Side-chain requirements of a minibinder against a DUF7803 protein

A protein surface that mixes oily and charged groups poses a chemical problem: a binder must cover the hydrocarbon without stripping water from charges it cannot pair. The largely helical site on this DUF7803 domain-containing protein from flowering plants (Mesangiospermae) is such a surface, with leucines and aromatic rings among acids and arginines.

Target sequence: MDVDSQPTMEETILVGDDLMMGLPSPVIPQEIASHVLQGVDLCDGILRNLFLCLQINDIEPFCQDELALYRQCAEKRDKELRQRLQDSERKLGLSMPLDQAKERAGQLESEVTSLERRLILASGIEGIEGFRQRWSLHGRLTDTKRRLESLKLGMENRKEDEPSKSPTRKRWFFW

Starting binder, 74 residues: EEEEEEEEEDKIALFRYEANQALFIQLQMILVLRRILESGGGDHHRRHIIRRAIKIAISALFYAFEVLEEILDQ

Predicted starting complex, target first:
């Protein structure tokens, strides 16, 4: 009997609507929001159509087509947002003054630690609220770890992109 | 200036994204109530009360969404 793999009725209902399949939508830091959000379809029109459908049709029949359209759009949006988040952190690691990049890395490491602690606390909460919190925190933790990895990758590339060794001239052939 | 106009558009886009996420999270709670009604159970009086609560919540959610769009379009 596996209690952790046997969700409650409320948890089964929430997962059955497919709104919590996969990661929740990413949190966008304000300082890189311009790069991350530029040109991305935020699904505003589809979300409006979903809300209009709900107001007209109530819950019987529930607006399954509109929900599916929003889920598909949001999934595509979130994949693009996550790629841009990682790209922005990598570029910051590459171009940001090293002292500031190290400070940002420390901030992200602290956030990872905080999220890990909150996830442990959420493991003691039962029911839909506990499931929702664990789902949300796990997504944020995953995203924050990937941002930290991307930032560090950018910081490492700056060291390898600036060799100060004696000139062998092979690099001057065609830069 | 182009930098000021672009910065204002970026702040608006972030606000719109965050507001829409907050509204959608509230919608997720409404979906739980709907699924409880679909699973059956409870007497007709209790199911009627839950159905009315969902309708009121959906109307409030839609009103909030309309107000948000009006603010962002101005």
């Amino acid at each position: 009997m596996d209690v952790d793999s046997q969700p409650t009725m409320e948890e089964t209902i929430l997962v059955g609507d497919d709104l919590m399949m996969g990661l929740p939508s990413p949190v966008i830091p304000q300082e890189i929001a311009s790069h991350v959000l530029q040109g991305v379809d935020l699904c505003d029109g589809i979300l409006r159509n979903l809300f209009l459908c709900l107001q007209i049709n109530d819950i019987e029949p529930f607006c399954q087509d509109e929900l599916a359209l929003y889920r598909q759009c949001a999934e595509k949006r979130d994949k693009e947002l996550r790629q841009r988040l990682q790209d922005s952190e990598r570029k910051l690691g590459l171009s940001m003054p090293l002292d500031q990049a190290k400070e940002r890395a420390g901030q992200l490491e602290s956030e990872v630690t905080s999220l890990e602690r909150r996830l442990i606390l959420a493991s003691g909460i039962e029911g839909i609220e506990g499931f929702r919190q664990r789902w949300s925190l796990h997504g944020r933790l995953t995203d924050t770890k990937r941002r930290l990895e991307s930032l560090k990758l950018g910081m490492e590339n700056r060291k390898e992109d600036e060799p100060s060794k004696s000139p062998t001239r092979k690099r001057w052939f065609f830069w | 200036e182009e930098e000021e106009e672009e910065e204002e558009e970026d702040k608006i886009a972030l606000f719109r994204y965050e507001a829409n996420q907050a509204l959608f999270i509230q919608l997720q709670m409404i979906l739980v109530l709907r699924r409880i009604l679909e699973s059956g159970g409870g007497d007709h009086h209790r199911r009627h009360i839950i159905r009315r609560a969902i309708k009121i919540a959906i109307s409030a959610l839609f009103y909030a969404f309309e107000v948000l769009e009006e603010i962002l379009d101005q």

All structures and changes in binding described here come from prediction, not measurement. Each candidate carries swaps made in the parent, the best design so far.

1. F65Y adds a hydroxyl to the binder's helix 2, where Phe65 rests on target Leu47, Arg48 and Phe51. Versus the parent, this variant is probably an equally good binder. Tyrosine gives up Leu47 but keeps the others, so the shared ring seems to suffice. The parent stays.

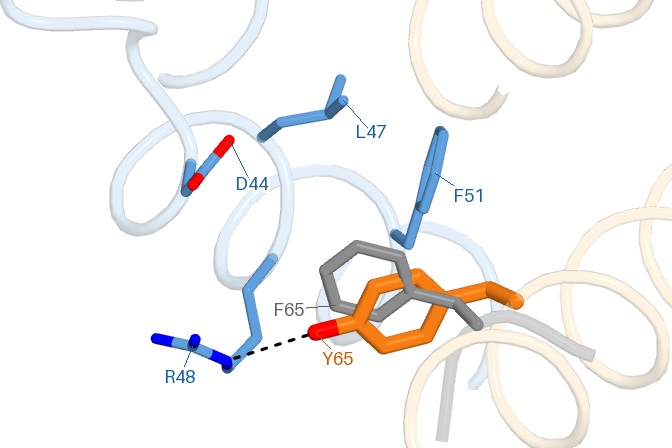
F65Y beside target Asp44, Leu47, Arg48 and Phe51, with the old side chain gray, the new one orange and target residues blue. The close-ups each come from a single predicted structure, whose polar contacts are dashed; the text goes by what most predictions agree on, which may be fewer bonds.

2. E6R reverses a charge early in helix 1, where Glu6 has no lasting target contact. The variant is predicted to engage the target as strongly as the parent. Arg6 merely grazes target Gln38, apparently too peripheral to matter, and is not kept.

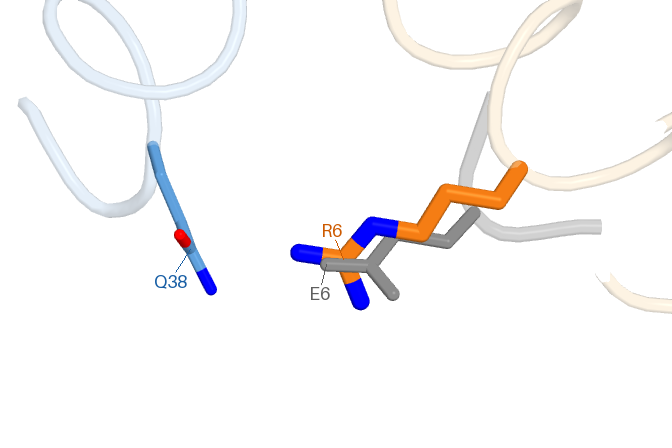
E6R with target Gln38.

3. M29K replaces a helix 1 methionine lying against target Arg132. Bearing this swap, the binder is expected to bind with unchanged strength. Lys29 brings positive charge near that arginine, but new packing elsewhere may offset any repulsion. Methionine remains.

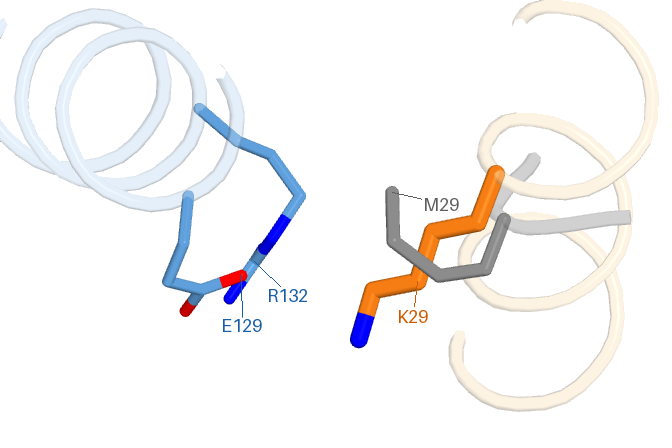
M29K with target Glu129 and Arg132.

4. N20Y alters helix 1, where Asn20 hydrogen-bonds to target Asp44 and touches Leu47. Versus the parent, this variant is probably the stronger binder. Tyr20 lies against target Leu42 and Asp44, and the surface its ring covers plausibly outweighs the lost, partly replaceable-by-water hydrogen bond. This candidate becomes the parent.

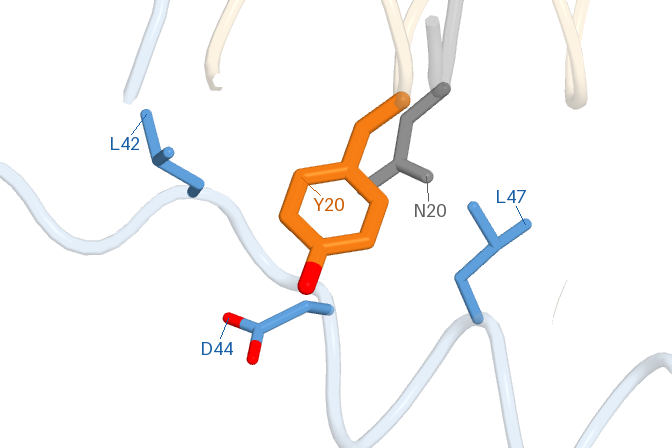
N20Y with target Leu42, Asp44 and Leu47.

5. L23Y enlarges a helix 1 leucine that only brushes target Phe51. The variant is predicted to engage the target as strongly as its parent. Tyr23 settles against Phe51, but binder Glu6 and Asp10 lose contacts, perhaps cancelling the benefit. Leucine stays.

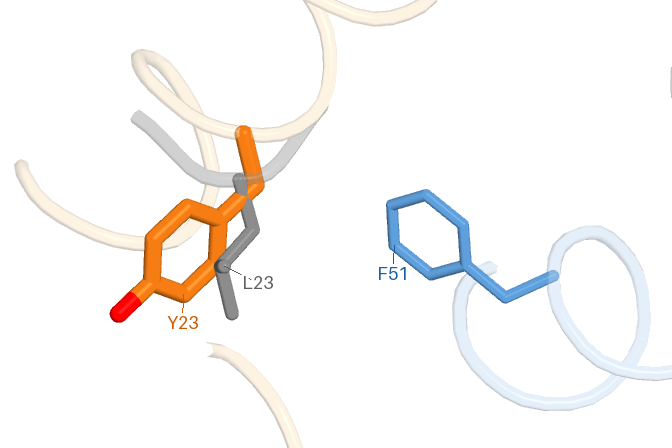
L23Y with target Phe51.

6. Q28E+I58K introduces a charge on each helix. Gln28 hydrogen-bonds to the backbone of target Leu19, while Ile58 skims target Leu54 and Ile59. Bearing both swaps, the binder is expected to bind more strongly. It shifts position, with Glu28 forming a salt bridge to target Arg71 and packing against Met21 and Trp135, and Lys58 bridging to target Asp58. Complementary charge is a likely cause, although neither swap can be credited alone. Both enter the parent.

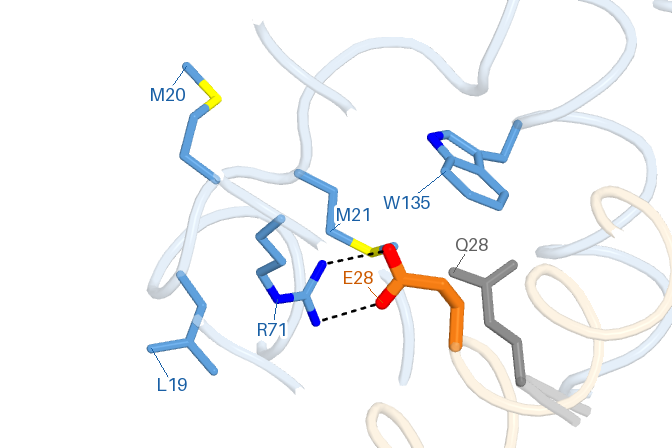
Q28E with target Leu19, Met21, Arg71 and Trp135.

7. L31I+F65Y changes Leu31 in helix 1, which touches target Ile59, and Phe65, now against target Arg48, Phe51, Leu52 and Gln55. Versus the parent, this variant is probably a much weaker binder. Ile31 meets target Leu19 and Leu67 instead, and Tyr65 retains only Arg48 and Phe51. The earlier tolerance of F65Y casts suspicion on isoleucine's branching near the backbone, but the binder has since moved, so either swap could be responsible. Both are dropped.

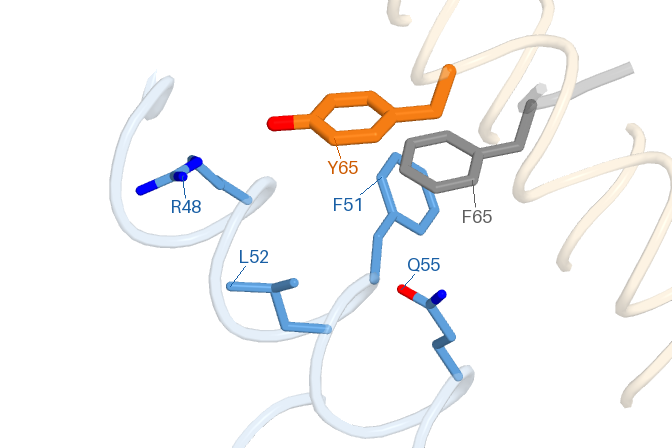
F65Y with target Arg48, Phe51, Leu52 and Gln55.

8. F24I+F62L makes two rings aliphatic: Phe24 in helix 1, against target Leu67 and Tyr70, and Phe62 in helix 2, against target Leu54 and Gln55. The variant is predicted to engage the target far less strongly than the parent. Leu62 keeps its partners, whereas Ile24 trades Leu67 for Leu47 and Phe51 as the binder moves. Position 24 therefore seems the likelier source of the loss. The parent stands.

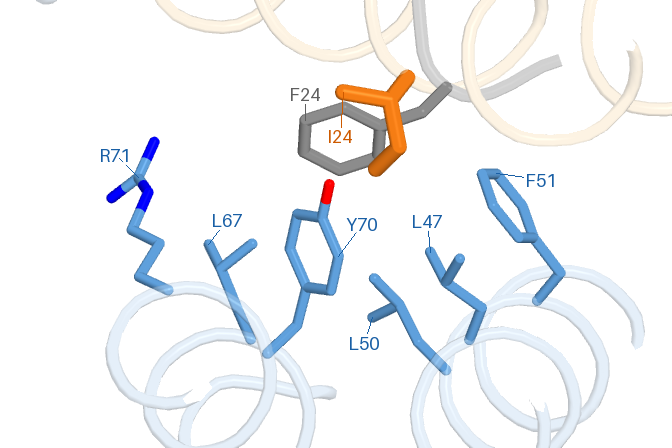
F24I with target Leu47, Phe51, Leu67 and Tyr70.

9. E38R reverses a helix 1 charge that sits near the like charge of target Glu60. Bearing this swap, the binder is expected to bind with unchanged strength. Arg38 finds no stable partner, and the original repulsion is presumably weak, screened by water. The swap is not adopted.

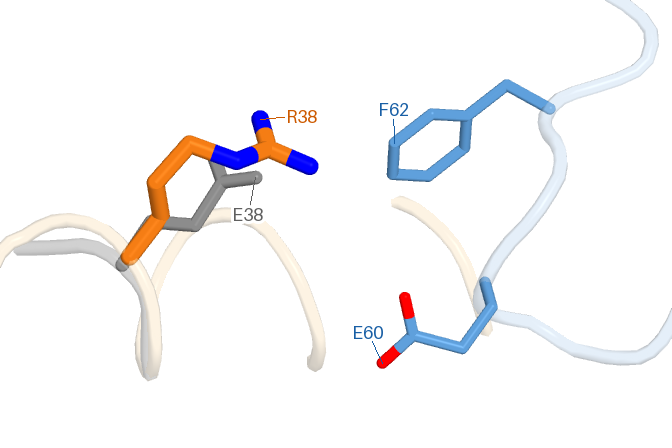
E38R with target Glu60 and Phe62.

10. G41K adds a side chain in the binder's loop, where Gly41 makes no persistent target contact. Versus the parent, this variant is probably an equally good binder. Lys41 reaches target Leu14, but a flexible chain touching the rim likely contributes little. Glycine is retained.

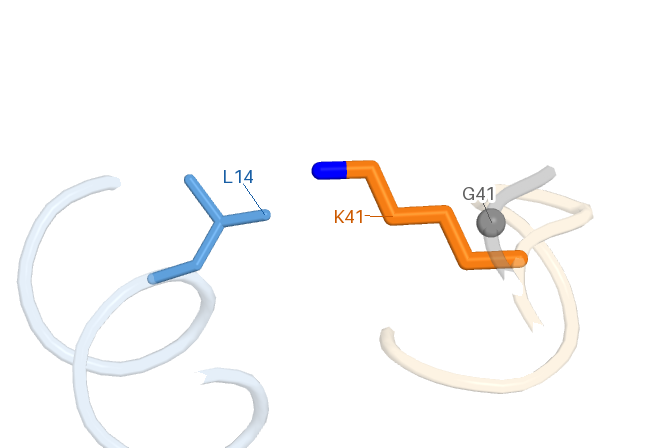
G41K with target Leu14.

11. F24D+F65Q puts polar groups in place of Phe24, against target Leu67 and Tyr70, and Phe65, against target Arg48, Phe51, Leu52 and Gln55. The variant is predicted to engage the target far less strongly than the parent. The binder is displaced; Asp24 touches and hydrogen-bonds to Tyr70, and Gln65 keeps only Phe51. That bond presumably cannot repay the lost nonpolar packing, though the swaps' shares are unknown. Neither is kept.

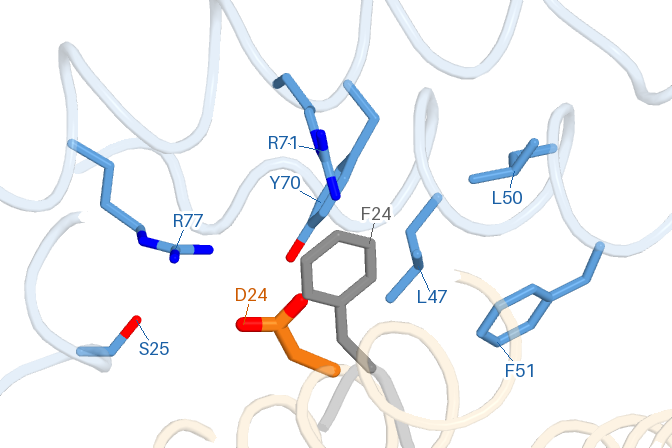
F24D with target Leu47, Phe51, Tyr70, Arg71 and Arg77.

12. A13K+E38R places positive charges in helix 1, at Ala13, which hardly reaches target Leu37, and Glu38, near target Glu60. Bearing both, the binder is expected to bind with unchanged strength. Lys13 lies along target Leu37 and Leu42 and hydrogen-bonds to the Leu37 backbone, while Arg38 now pairs with Glu60. Such bonds may only repay the cost of shedding water. The parent remains.

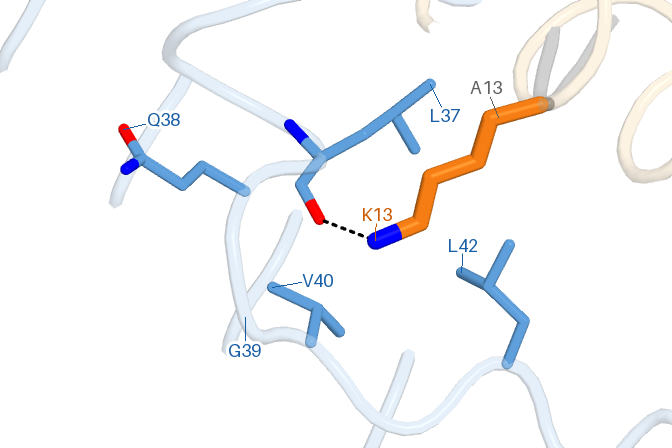
A13K with target Leu37, Gln38 and Leu42.

13. M29T shortens Met29, which in this parent spans target Ile128, Phe131, Arg132 and Trp135. Versus the parent, this variant is probably a much weaker binder. Thr29 holds none of those contacts, suggesting that it cannot reach the patch. Lysine was tolerated earlier, but it is also long, and Met29 then touched only Arg132. Methionine stays.

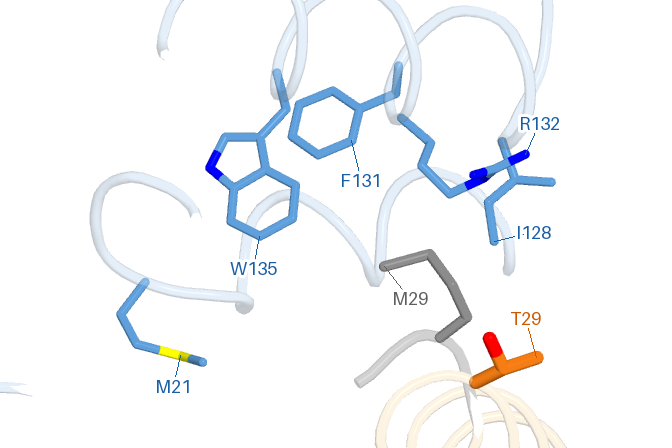
M29T with target Ile128, Phe131, Arg132 and Trp135.

14. A13K alone lengthens the alanine that just skims target Leu37. The variant is predicted to engage the target as strongly as the parent. Lys13 repeats its backbone hydrogen bond and its packing with target Leu37 and Leu42, so these contacts appear reproducible but of little net value. It is not carried forward.

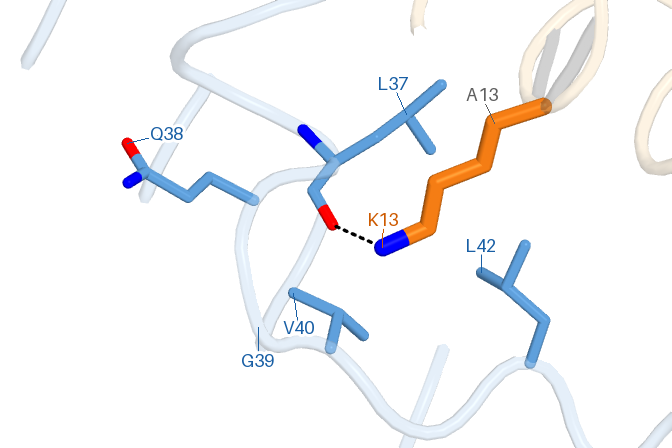
A13K alone, with target Leu37, Val40 and Leu42.

15. A13K+F62L combines that swap beside target Leu37 with replacement of the ring on target Leu54 and Gln55. Bearing both, the binder is expected to bind with unchanged strength. Lys13 behaves as before, and Leu62 preserves the ring's contacts. Since A13K alone is neutral, leucine seems adequate at 62, further implicating F24I in candidate 8. The parent is unchanged.

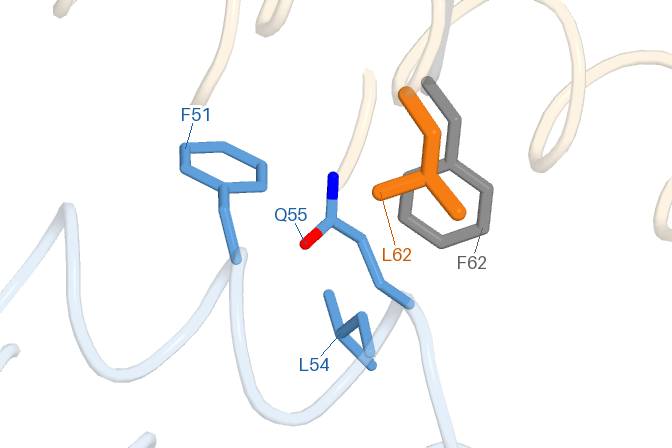
F62L with target Phe51, Leu54 and Gln55.

16. L14V+L23F changes two helix 1 leucines: Leu14, nestled among target Ile28, Gln30, Ala33 and Leu37, and Leu23, on target Phe51. The variant is probably a much weaker binder than the parent. Val14 reaches only Leu37, while Phe23 contacts Leu47 and Phe51 and binder Leu27 and Leu61 lose Phe51. An earlier parent tolerated tyrosine at 23, which points toward the shortened residue 14, but crowding by Phe23 remains possible. Both are discarded.

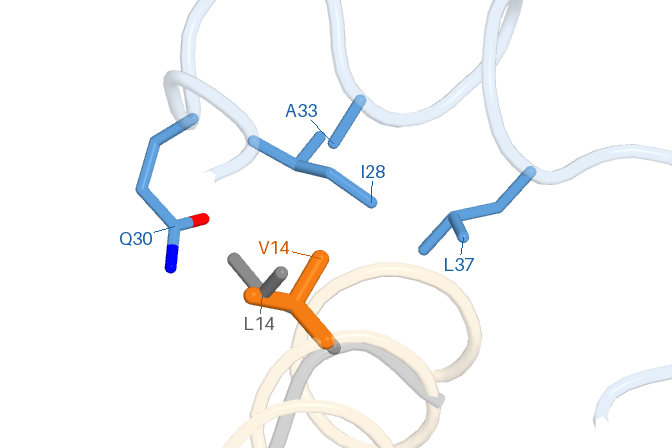
L14V with target Ile28, Gln30, Ala33 and Leu37.

The best design overall is candidate 6, carrying N20Y+Q28E+I58K. It is predicted to bind far more strongly than the starting design, with a confidently modelled interface.

Final binder: EEEEEEEEEDKIALFRYEAYQALFIQLEMILVLRRILESGGGDHHRRHIIRRAIKIAKSALFYAFEVLEEILDQ

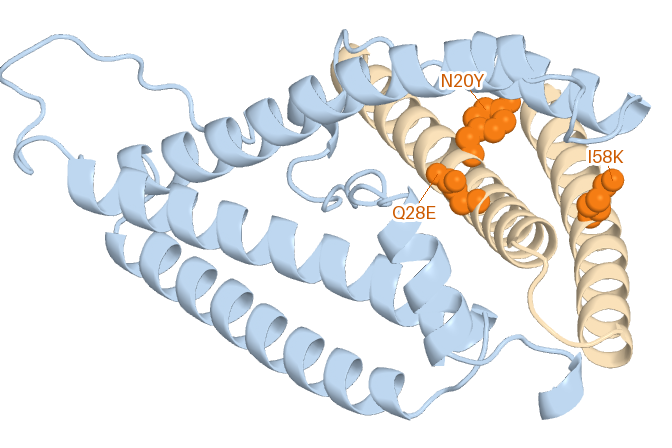
The final complex, with the target pale blue, the binder pale orange and side chains that differ from the start as orange spheres.

For this target, the predictions favor large nonpolar side chains along helix 1, supported by matched charges. Binder position 20 benefits from tyrosine over target Asp44, and position 29 needs a long chain, here methionine, to reach target Ile128, Phe131, Arg132 and Trp135. Evidence from paired swaps supports keeping Phe24 on target Leu67 and Tyr70 and, less firmly, Leu14, Leu31 and Phe65. Binder Glu28 and Lys58 are favored together, opposite target Arg71 and Asp58. Binder Tyr17 and Leu27 also pack in the modelled interface, but remain untested.

Position 62 appears to accept leucine or phenylalanine, while positive charges at 6, 13, 38 and 41 bring no predicted gain. The changes to avoid are those that shorten the packing side chains, branch them near the backbone or replace central rings with small polar groups.